Side-chain choices for a minibinder against MftB

A tryptophan on a loop between two strands is the most distinctive residue of this site on mycofactocin system protein MftB, from Chloroflexota. The site also takes in the face and edge of those strands and the helices beside them.

The target sequence: MACRLADRVRVRKESWGLLFYLPARHRVCFVKSRDWLYPRHFDGTWTPGDIAADVARRTALPVEKVERCLYPLTDRLKKDRVITDEVR

The starting binder, 94 residues long: MSELLKKHLPEAEKAKKKLRKALAKAVKEDEKGPSKELEDKIFAIIAFGARYLLFVLAGNDDGNDEYFEIISELLAEVLKEFGIYFYVIYFNDD

Co-folded model of the target and the binder:
């Protein structure tokens, strides 16, 4: 299932990662991901597997290593309602 | 208190004051109740505040993770004054 930002959630790329703003919940979440993640990864067209493949390609890391870091992150972001894999 | 924070304390306090002032002004710009425009402005101020703190504290581009920890704590402190819970998810990329 492709990941997208939850409703009203905003994202910006910053130096050390991604800054997310959740206005409905009065929360700001910073994901310290260096240059692994970009806002486009959460536009609703990328599965977690797609994101992992893109990161592995750009970093020249084994995709299995990227998956071990990324999947817990996407699970956490879903739990925190920063992202969703639900169909609109 | 870390040695980096002690070294840069006056600059850090100045940066926090600027961020606090900007957020307070945006909230007091009593355009209406909650609106997309106000949300956009608040987010922009938070993003620029984080970036400004980085410039003030790092001074250069050494990328020291200790600077990130200090900036995160300072940003969380200011945002809490405005009812915003700030937190960090660390990406374990050993």
């Amino acid at each position: 299932m492709a990941c997208r930002l939850a409703d009203r959630v905003r994202v910006r790329k910053e130096s050390w990662g991604l800054l997310f703003y959740l206005p409905a919940r009065h929360r700001v979440c910073f994901v310290k991901s260096r240059d692994w993640l970009y806002p486009r990864h959460f536009d609703g067209t990328w599965t977690p597997g797609d994101i992992a493949a893109d990161v592995a390609r750009r970093t020249a890391l084994p995709v299995e290593k990227v998956e071990r870091c990324l999947y817990p992150l996407t699970d956490r972001l879903k739990k925190d309602r920063v992202i969703t894999d639900e169909v609109r | 208190m870390s040695e980096l924070l002690k070294k840069h304390l006056p600059e850090a306090e100045k940066a926090k004051k600027k961020l606090r002032k900007a957020l307070a002004k945006a909230v007091k710009e009593d355009e209406k109740g909650p609106s997309k425009e106000l949300e956009d402005k608040i987010f922009a101020i938070i993003a620029f505040g984080a970036r400004y703190l980085l410039f003030v504290l790092a001074g250069n581009d050494d990328g020291n993770d200790e600077y990130f920890e200090i900036i995160s704590e300072l940003l969380a402190e200011v945002l809490k004054e405005f009812g915003i819970y700030f937190y960090v998810i660390y990406f374990n990329d050993d």

Every structure and outcome here is a model's prediction, and none has been checked by experiment. At the start, binder helices 2 and 3 lie against the target's strands and flank its Trp16, while the binder's strand pairs with the target backbone from His26 to Lys32. Each trial is made from, and compared with, the best design so far, called the reference.

Under the V88F variant, interaction with the target is predicted to be disfavoured. Val88, on the binder's strand, only grazes target Phe30 and Lys32. The new ring rests on Phe30, and binder Asp93 gains a salt bridge to target Arg34, so the contacts do not explain the loss. The start remains the reference.

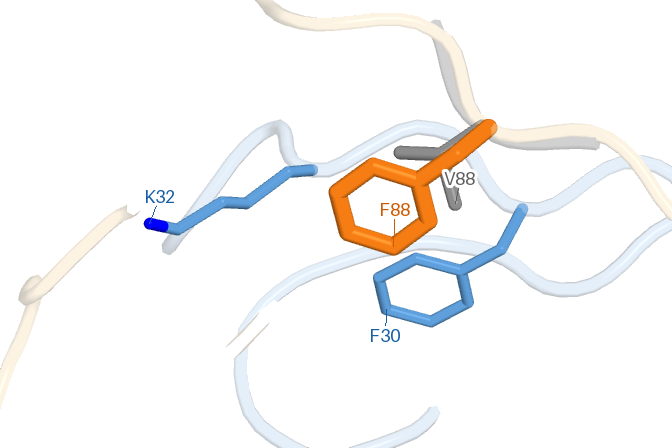
V88F beside target Phe30 and Lys32, with the old side chain in gray, the new one in orange and target residues in blue. Each close-up shows one of several predicted models, with close polar atoms joined by dashes; the description keeps to bonds found in a majority of the models.

Predicted binding strength for the R51Y, L54W and Y85H variant seems level with the reference. On binder helix 2, Tyr51 removes a positive charge near target Arg12, and Trp54 reaches target Phe30 as well as Trp16, though binder Ile71 loses Trp16. On the strand, His85 keeps the backbone hydrogen bonds to target His26 and Val28, which need no particular side chain.

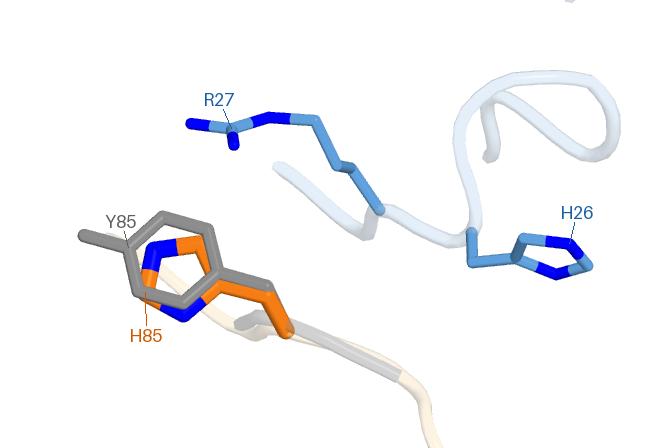
Y85H with target His26 and Arg27.

Variant Y87H, modelled against the target, shows no real change in affinity. Binder Tyr87 hydrogen bonds to target Asp80. Histidine gives up that bond and the packing against target Val28, but keeps the backbone pairing with Val28 and Phe30, which suggests the hydroxyl is dispensable.

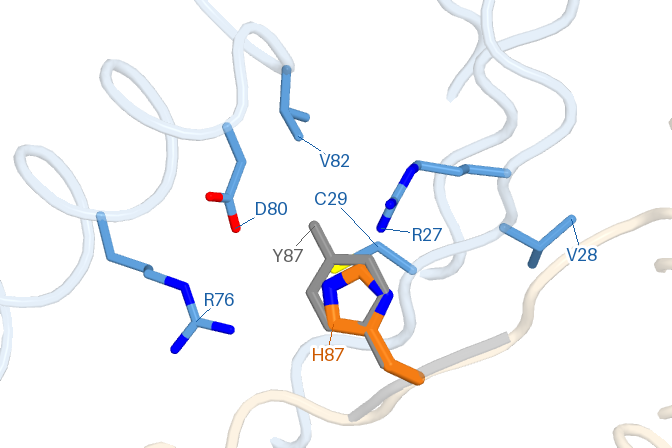
Y87H among target Arg27, Val28, Cys29 and Asp80.

K36R with L79E in the binder is expected to lower affinity sharply. Arg36 on helix 2 stays near the like charge of target Arg10, as the lysine does. Leu79 on helix 3 covers target Val28, whereas Glu79 finds no lasting partner, and binder Ile84 also loses target Arg27 and Val28. A charge at this hydrophobic patch is the likelier culprit, though neither mutation is tested alone.

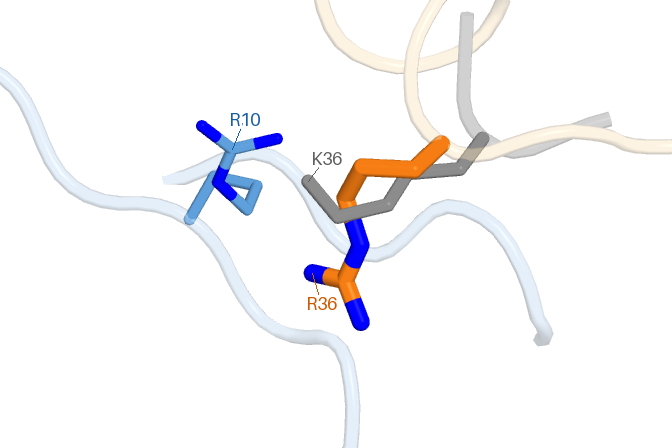
K36R next to target Arg10.

Under the I42Y variant, interaction with the target is predicted to be essentially unaffected. Either side chain at this helix 2 position lies against target Tyr21, and binder Ile46 now joins in. There appears to be room for a ring but no reward for it.

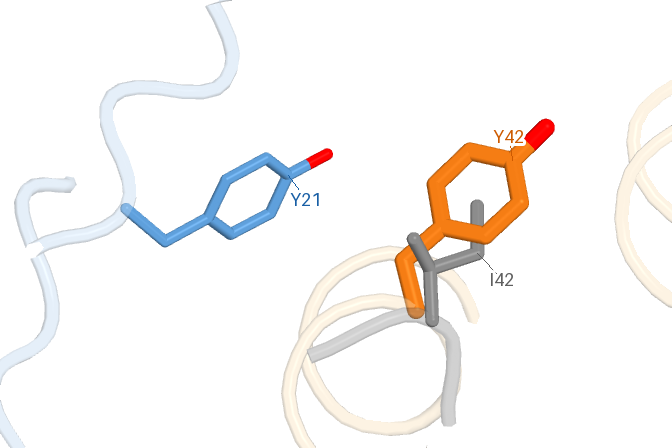
I42Y next to target Tyr21.

Computed binding strength for the F86G and Y87L variant seems lower than for the reference. On the binder's strand, Phe86 covers target Val28 and Phe30, which glycine can hardly reach, and Leu87 keeps the backbone pairing but drops the hydrogen bond to target Asp80. Binder Leu54 and Ile71 also leave target Trp16. Since His87 manages without that bond, the missing Phe86 ring and glycine's flexibility are the more probable causes.

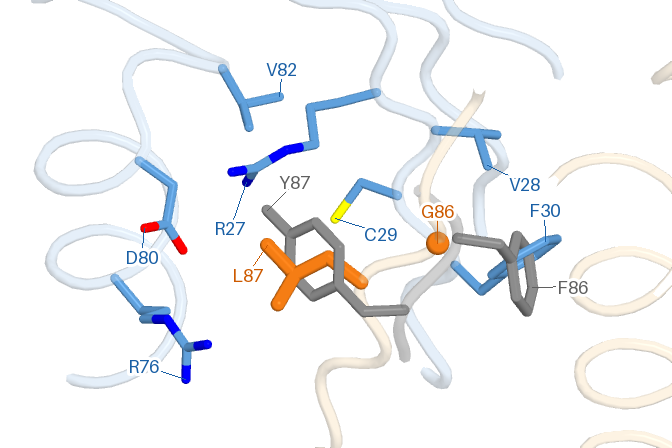
F86G and Y87L with target Val28, Cys29, Phe30 and Asp80.

Variant D40R with I71L, modelled against the target, gives about the same affinity. On helix 2, Arg40 turns a salt bridge with target Arg10 into a like-charge encounter, and on helix 3, Leu71 loses the isoleucine's contact with target Trp16. Binder Phe43 gains target Phe20. Neither lost contact looks essential here.

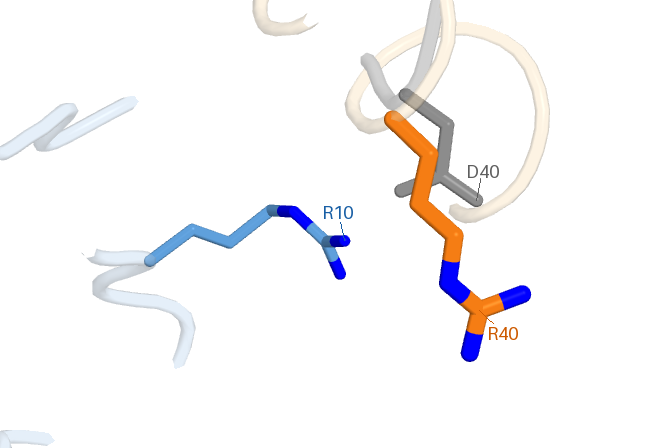
D40R beside target Arg10.

A47N, L54W and G63V in the binder are expected to leave affinity intact. On helix 2, Asn47 still meets target Arg12 and Trp54 still meets target Trp16. In the binder's loop, Val63 loses the glycine's faint touch on Trp16. The added bulk finds no new partners, which may be why it buys nothing.

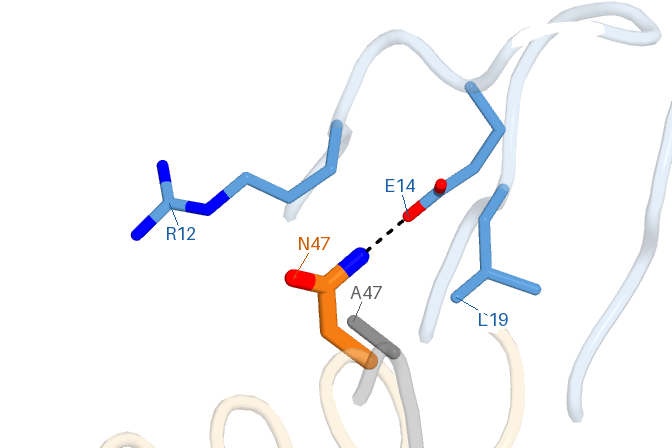
A47N with target Arg12, Glu14 and Leu19.

Under the L79M and Y85N variant, the predicted interaction is about unchanged. Binder Met79 covers target Val28 as leucine does, consistent with a preference for a nonpolar residue there. Asn85 stops packing against target Arg27 but keeps its backbone bonds, and binder Tyr87 picks up that arginine.

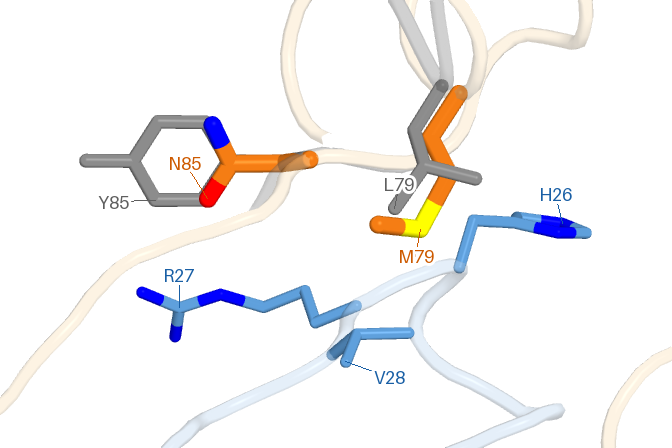
L79M and Y85N with target His26, Arg27 and Val28.

Modelled binding strength for the F43Q and F91L variant seems level with the reference. Phe43 on helix 2 sits among target Arg10, Val11, Arg12, Leu19 and Tyr21. Glutamine keeps most of that and hydrogen bonds to the backbone of Arg10 and Leu19. On the strand, Leu91 loses target Leu70 but adds a backbone bond to target Lys32. The new bonds may offset the lost packing.

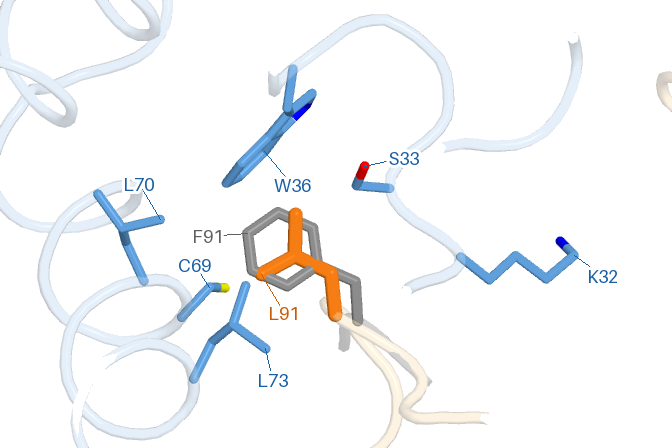
F91L among target Lys32, Trp36, Cys69, Leu70 and Leu73.

Variant Y67A, modelled against the target, gives a large gain in affinity. Tyr67 on helix 3 only brushes target Trp16, and alanine makes no stable contact at all. Elsewhere, binder Glu39 gains a salt bridge to target Arg10, and binder Phe43 reaches target Phe20. Removing the ring may let the helices settle better, though the contacts hardly explain so large an effect. This variant becomes the reference.

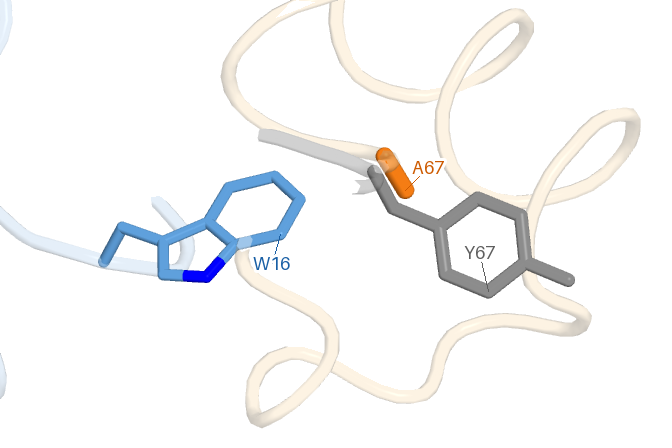
Y67A near target Trp16.

N64D with Y85E in the binder is expected to lower affinity. Loop residue 64 skims target Trp16 before and after, while Glu85 keeps the strand pairing and adds a salt bridge to target Arg27. These contacts leave the loss unexplained, although a new charge beside the tryptophan could carry a desolvation cost.

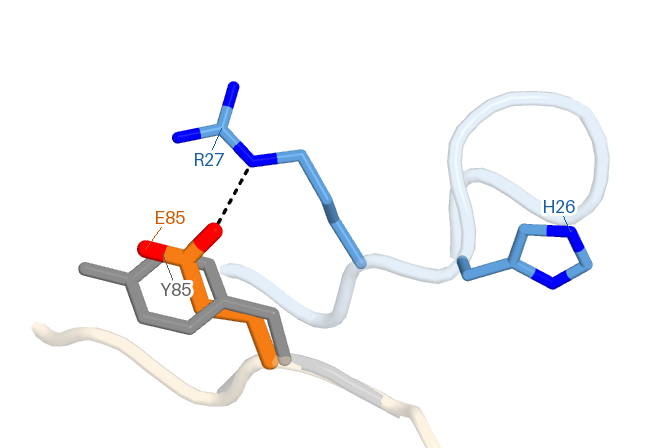
Y85E with target His26 and Arg27.

Under the R51F, Y85M and I89E variant, interaction is predicted to be strongly disfavoured. The binder cannot be placed reliably, so only the old contacts are informative. In the reference, binder Arg51 forms a salt bridge with target Glu14, Tyr85 lies against target Arg27, and Ile89 tucks among target Cys29, Val31, Leu73 and Arg76. Burying glutamate in that largely nonpolar pocket is a plausible cause, but this trial does not isolate it.

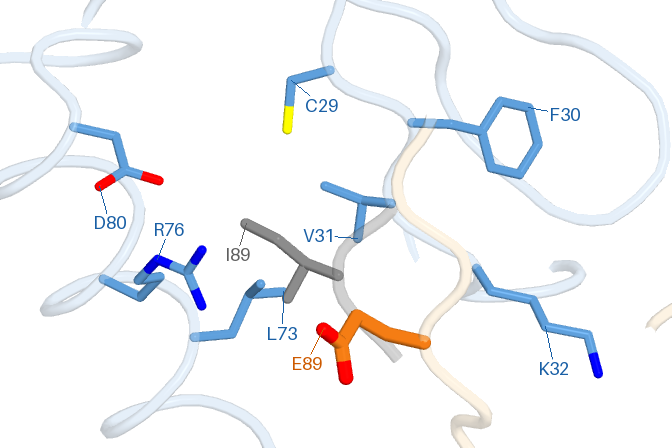
I89E, with the variant laid onto the earlier design's pose, among target Cys29, Val31, Leu73 and Arg76.

Predicted binding strength for the K36E, S72V and Y85E variant seems level with the reference. Binder Glu36 removes a like charge near target Arg10, position 72 on helix 3 stays out of the interface, and Glu85 again bridges to target Arg27. Better charge matching brings no net benefit. Glu85 is tolerated in this company, which casts some suspicion on N64D in the earlier pair.

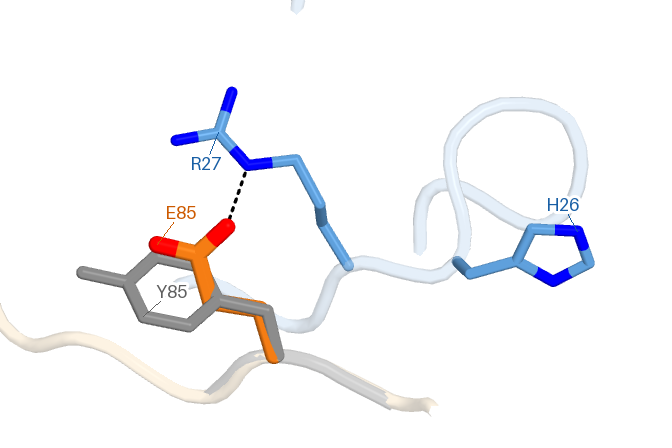
Y85E alongside target His26 and Arg27.

Variant L54K with I71V, modelled against the target, gives a gain in affinity. Both positions, on helices 2 and 3, keep their contact with target Trp16. Binder Ala58 and Ala67 now close on that ring too, while binder Asp62 stops packing against it. Lysine can lay its chain along an indole, and the smaller valine may let the ring nestle closer. Both mutations are carried forward, with their separate shares unknown.

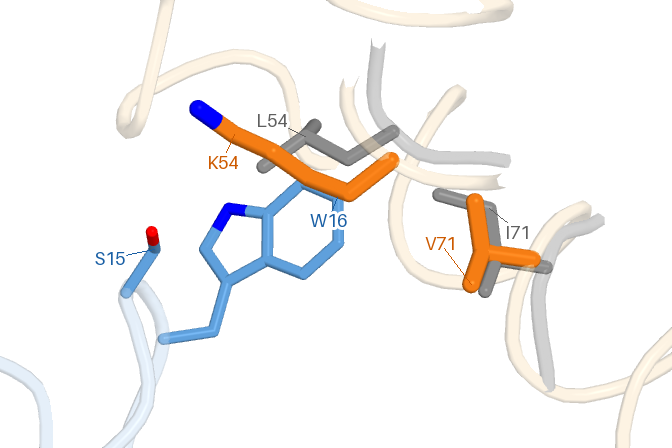
L54K and I71V with target Ser15 and Trp16.

F68D, V71N and G83Y in the binder are expected to lower affinity greatly, and no trustworthy arrangement of the complex emerges. In the reference, Phe68 on helix 3 spans target Trp16, Phe30 and Lys32, Val71 also meets Trp16, and loop residue Gly83 just reaches target His26. Polar replacements probably spoil the hydrophobic seat for Trp16, though losing the glycine could also strain the loop.

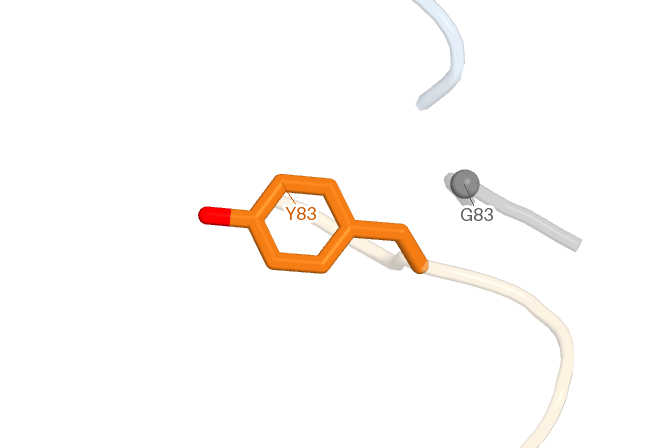
G83Y, with the variant laid onto the earlier design's pose and no target residue close enough to draw.

Under the E39L, I89L and Y90Q variant, the predicted interaction is heavily disfavoured, and the binder docks differently. Binder residue 39 trades salt bridges with target Arg8 and Arg10 for packing against Leu19, Val28 and Phe30. On the strand, Leu89 shifts toward target Trp36 and loses its backbone bond to Phe30, and Gln90 leaves target Lys32. The original residues may help fix the register, but their roles cannot be separated.

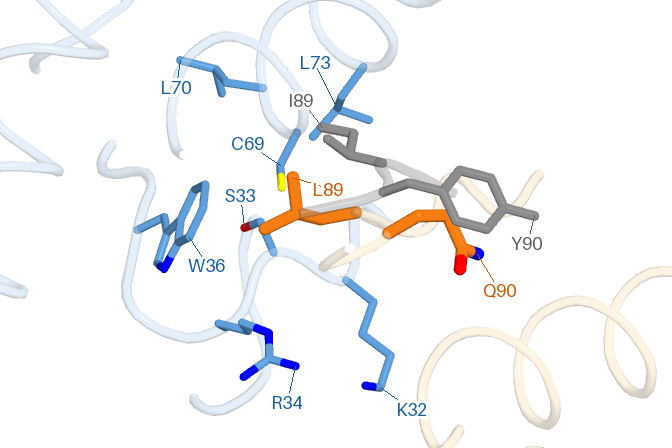
I89L and Y90Q, with the old binder laid onto the new pose, near target Lys32, Trp36, Cys69 and Leu73.

Computed binding strength for the D30Y, Y52A and D93L variant seems higher than for the reference. In the binder's tail, Asp93 touches target Trp36 and bridges to Arg34. Leu93 keeps Trp36, reaches target Leu61, Val66 and Cys69, and makes a backbone hydrogen bond to Lys65. Tyr30 on binder helix 1 only skims target Arg8, and residue 52 on helix 2 has no persistent contact either way. Filling the hydrophobic patch is the most visible explanation, though it is not isolated. All three mutations are kept.

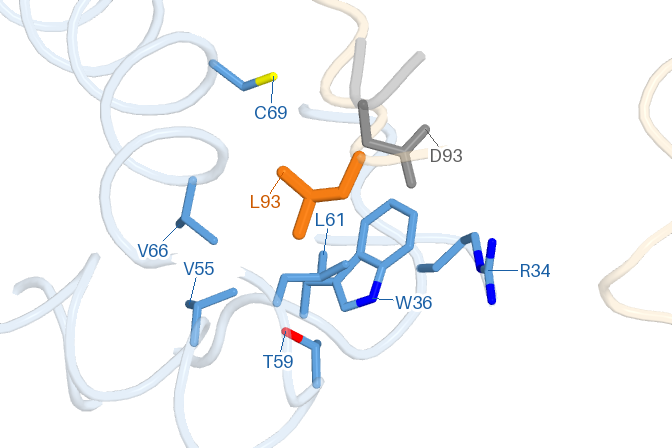
D93L among target Arg34, Trp36, Leu61, Val66 and Cys69.

The best design overall carries D30Y, Y52A, L54K, Y67A, I71V and D93L. It is predicted to bind far better than the start, and its interface is modelled with confidence.

Its sequence: MSELLKKHLPEAEKAKKKLRKALAKAVKEYEKGPSKELEDKIFAIIAFGARALKFVLAGNDDGNDEAFEIVSELLAEVLKEFGIYFYVIYFNLD

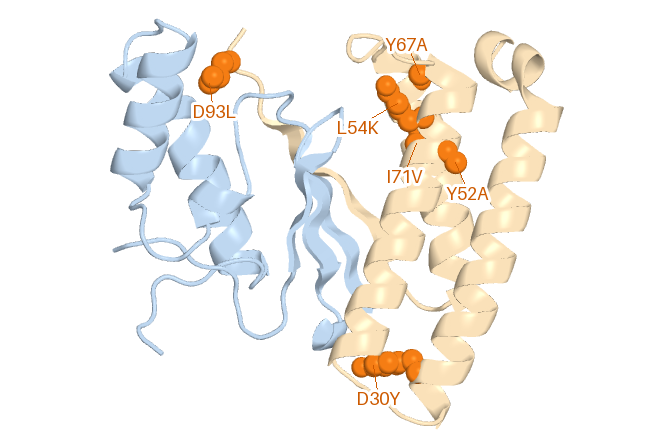
The whole final complex, with the target in pale blue, the binder in pale orange and the side chains that differ from the start as orange spheres.

For this target, the predictions favour a binder strand paired along target His26 to Lys32, with hydrophobic side chains at binder positions 86, 89 and 91 and probably a leucine at 93. Positions 85 and 87 look more permissive as long as their backbone bonds survive. Around target Trp16, the favoured binder set is an aromatic Phe68, a small Ala67, and Lys54 together with Val71. A nonpolar binder residue 79 suits target Val28, and the best design keeps Glu39 facing target Arg8 and Arg10, with Phe43 on the neighbouring strand surface.

The predictions argue against a tyrosine at binder position 67 and a phenylalanine at 88. With less certainty, since these come in combinations, they also argue against acidic residues at 64, 68, 79 or 89 and glycine at 86.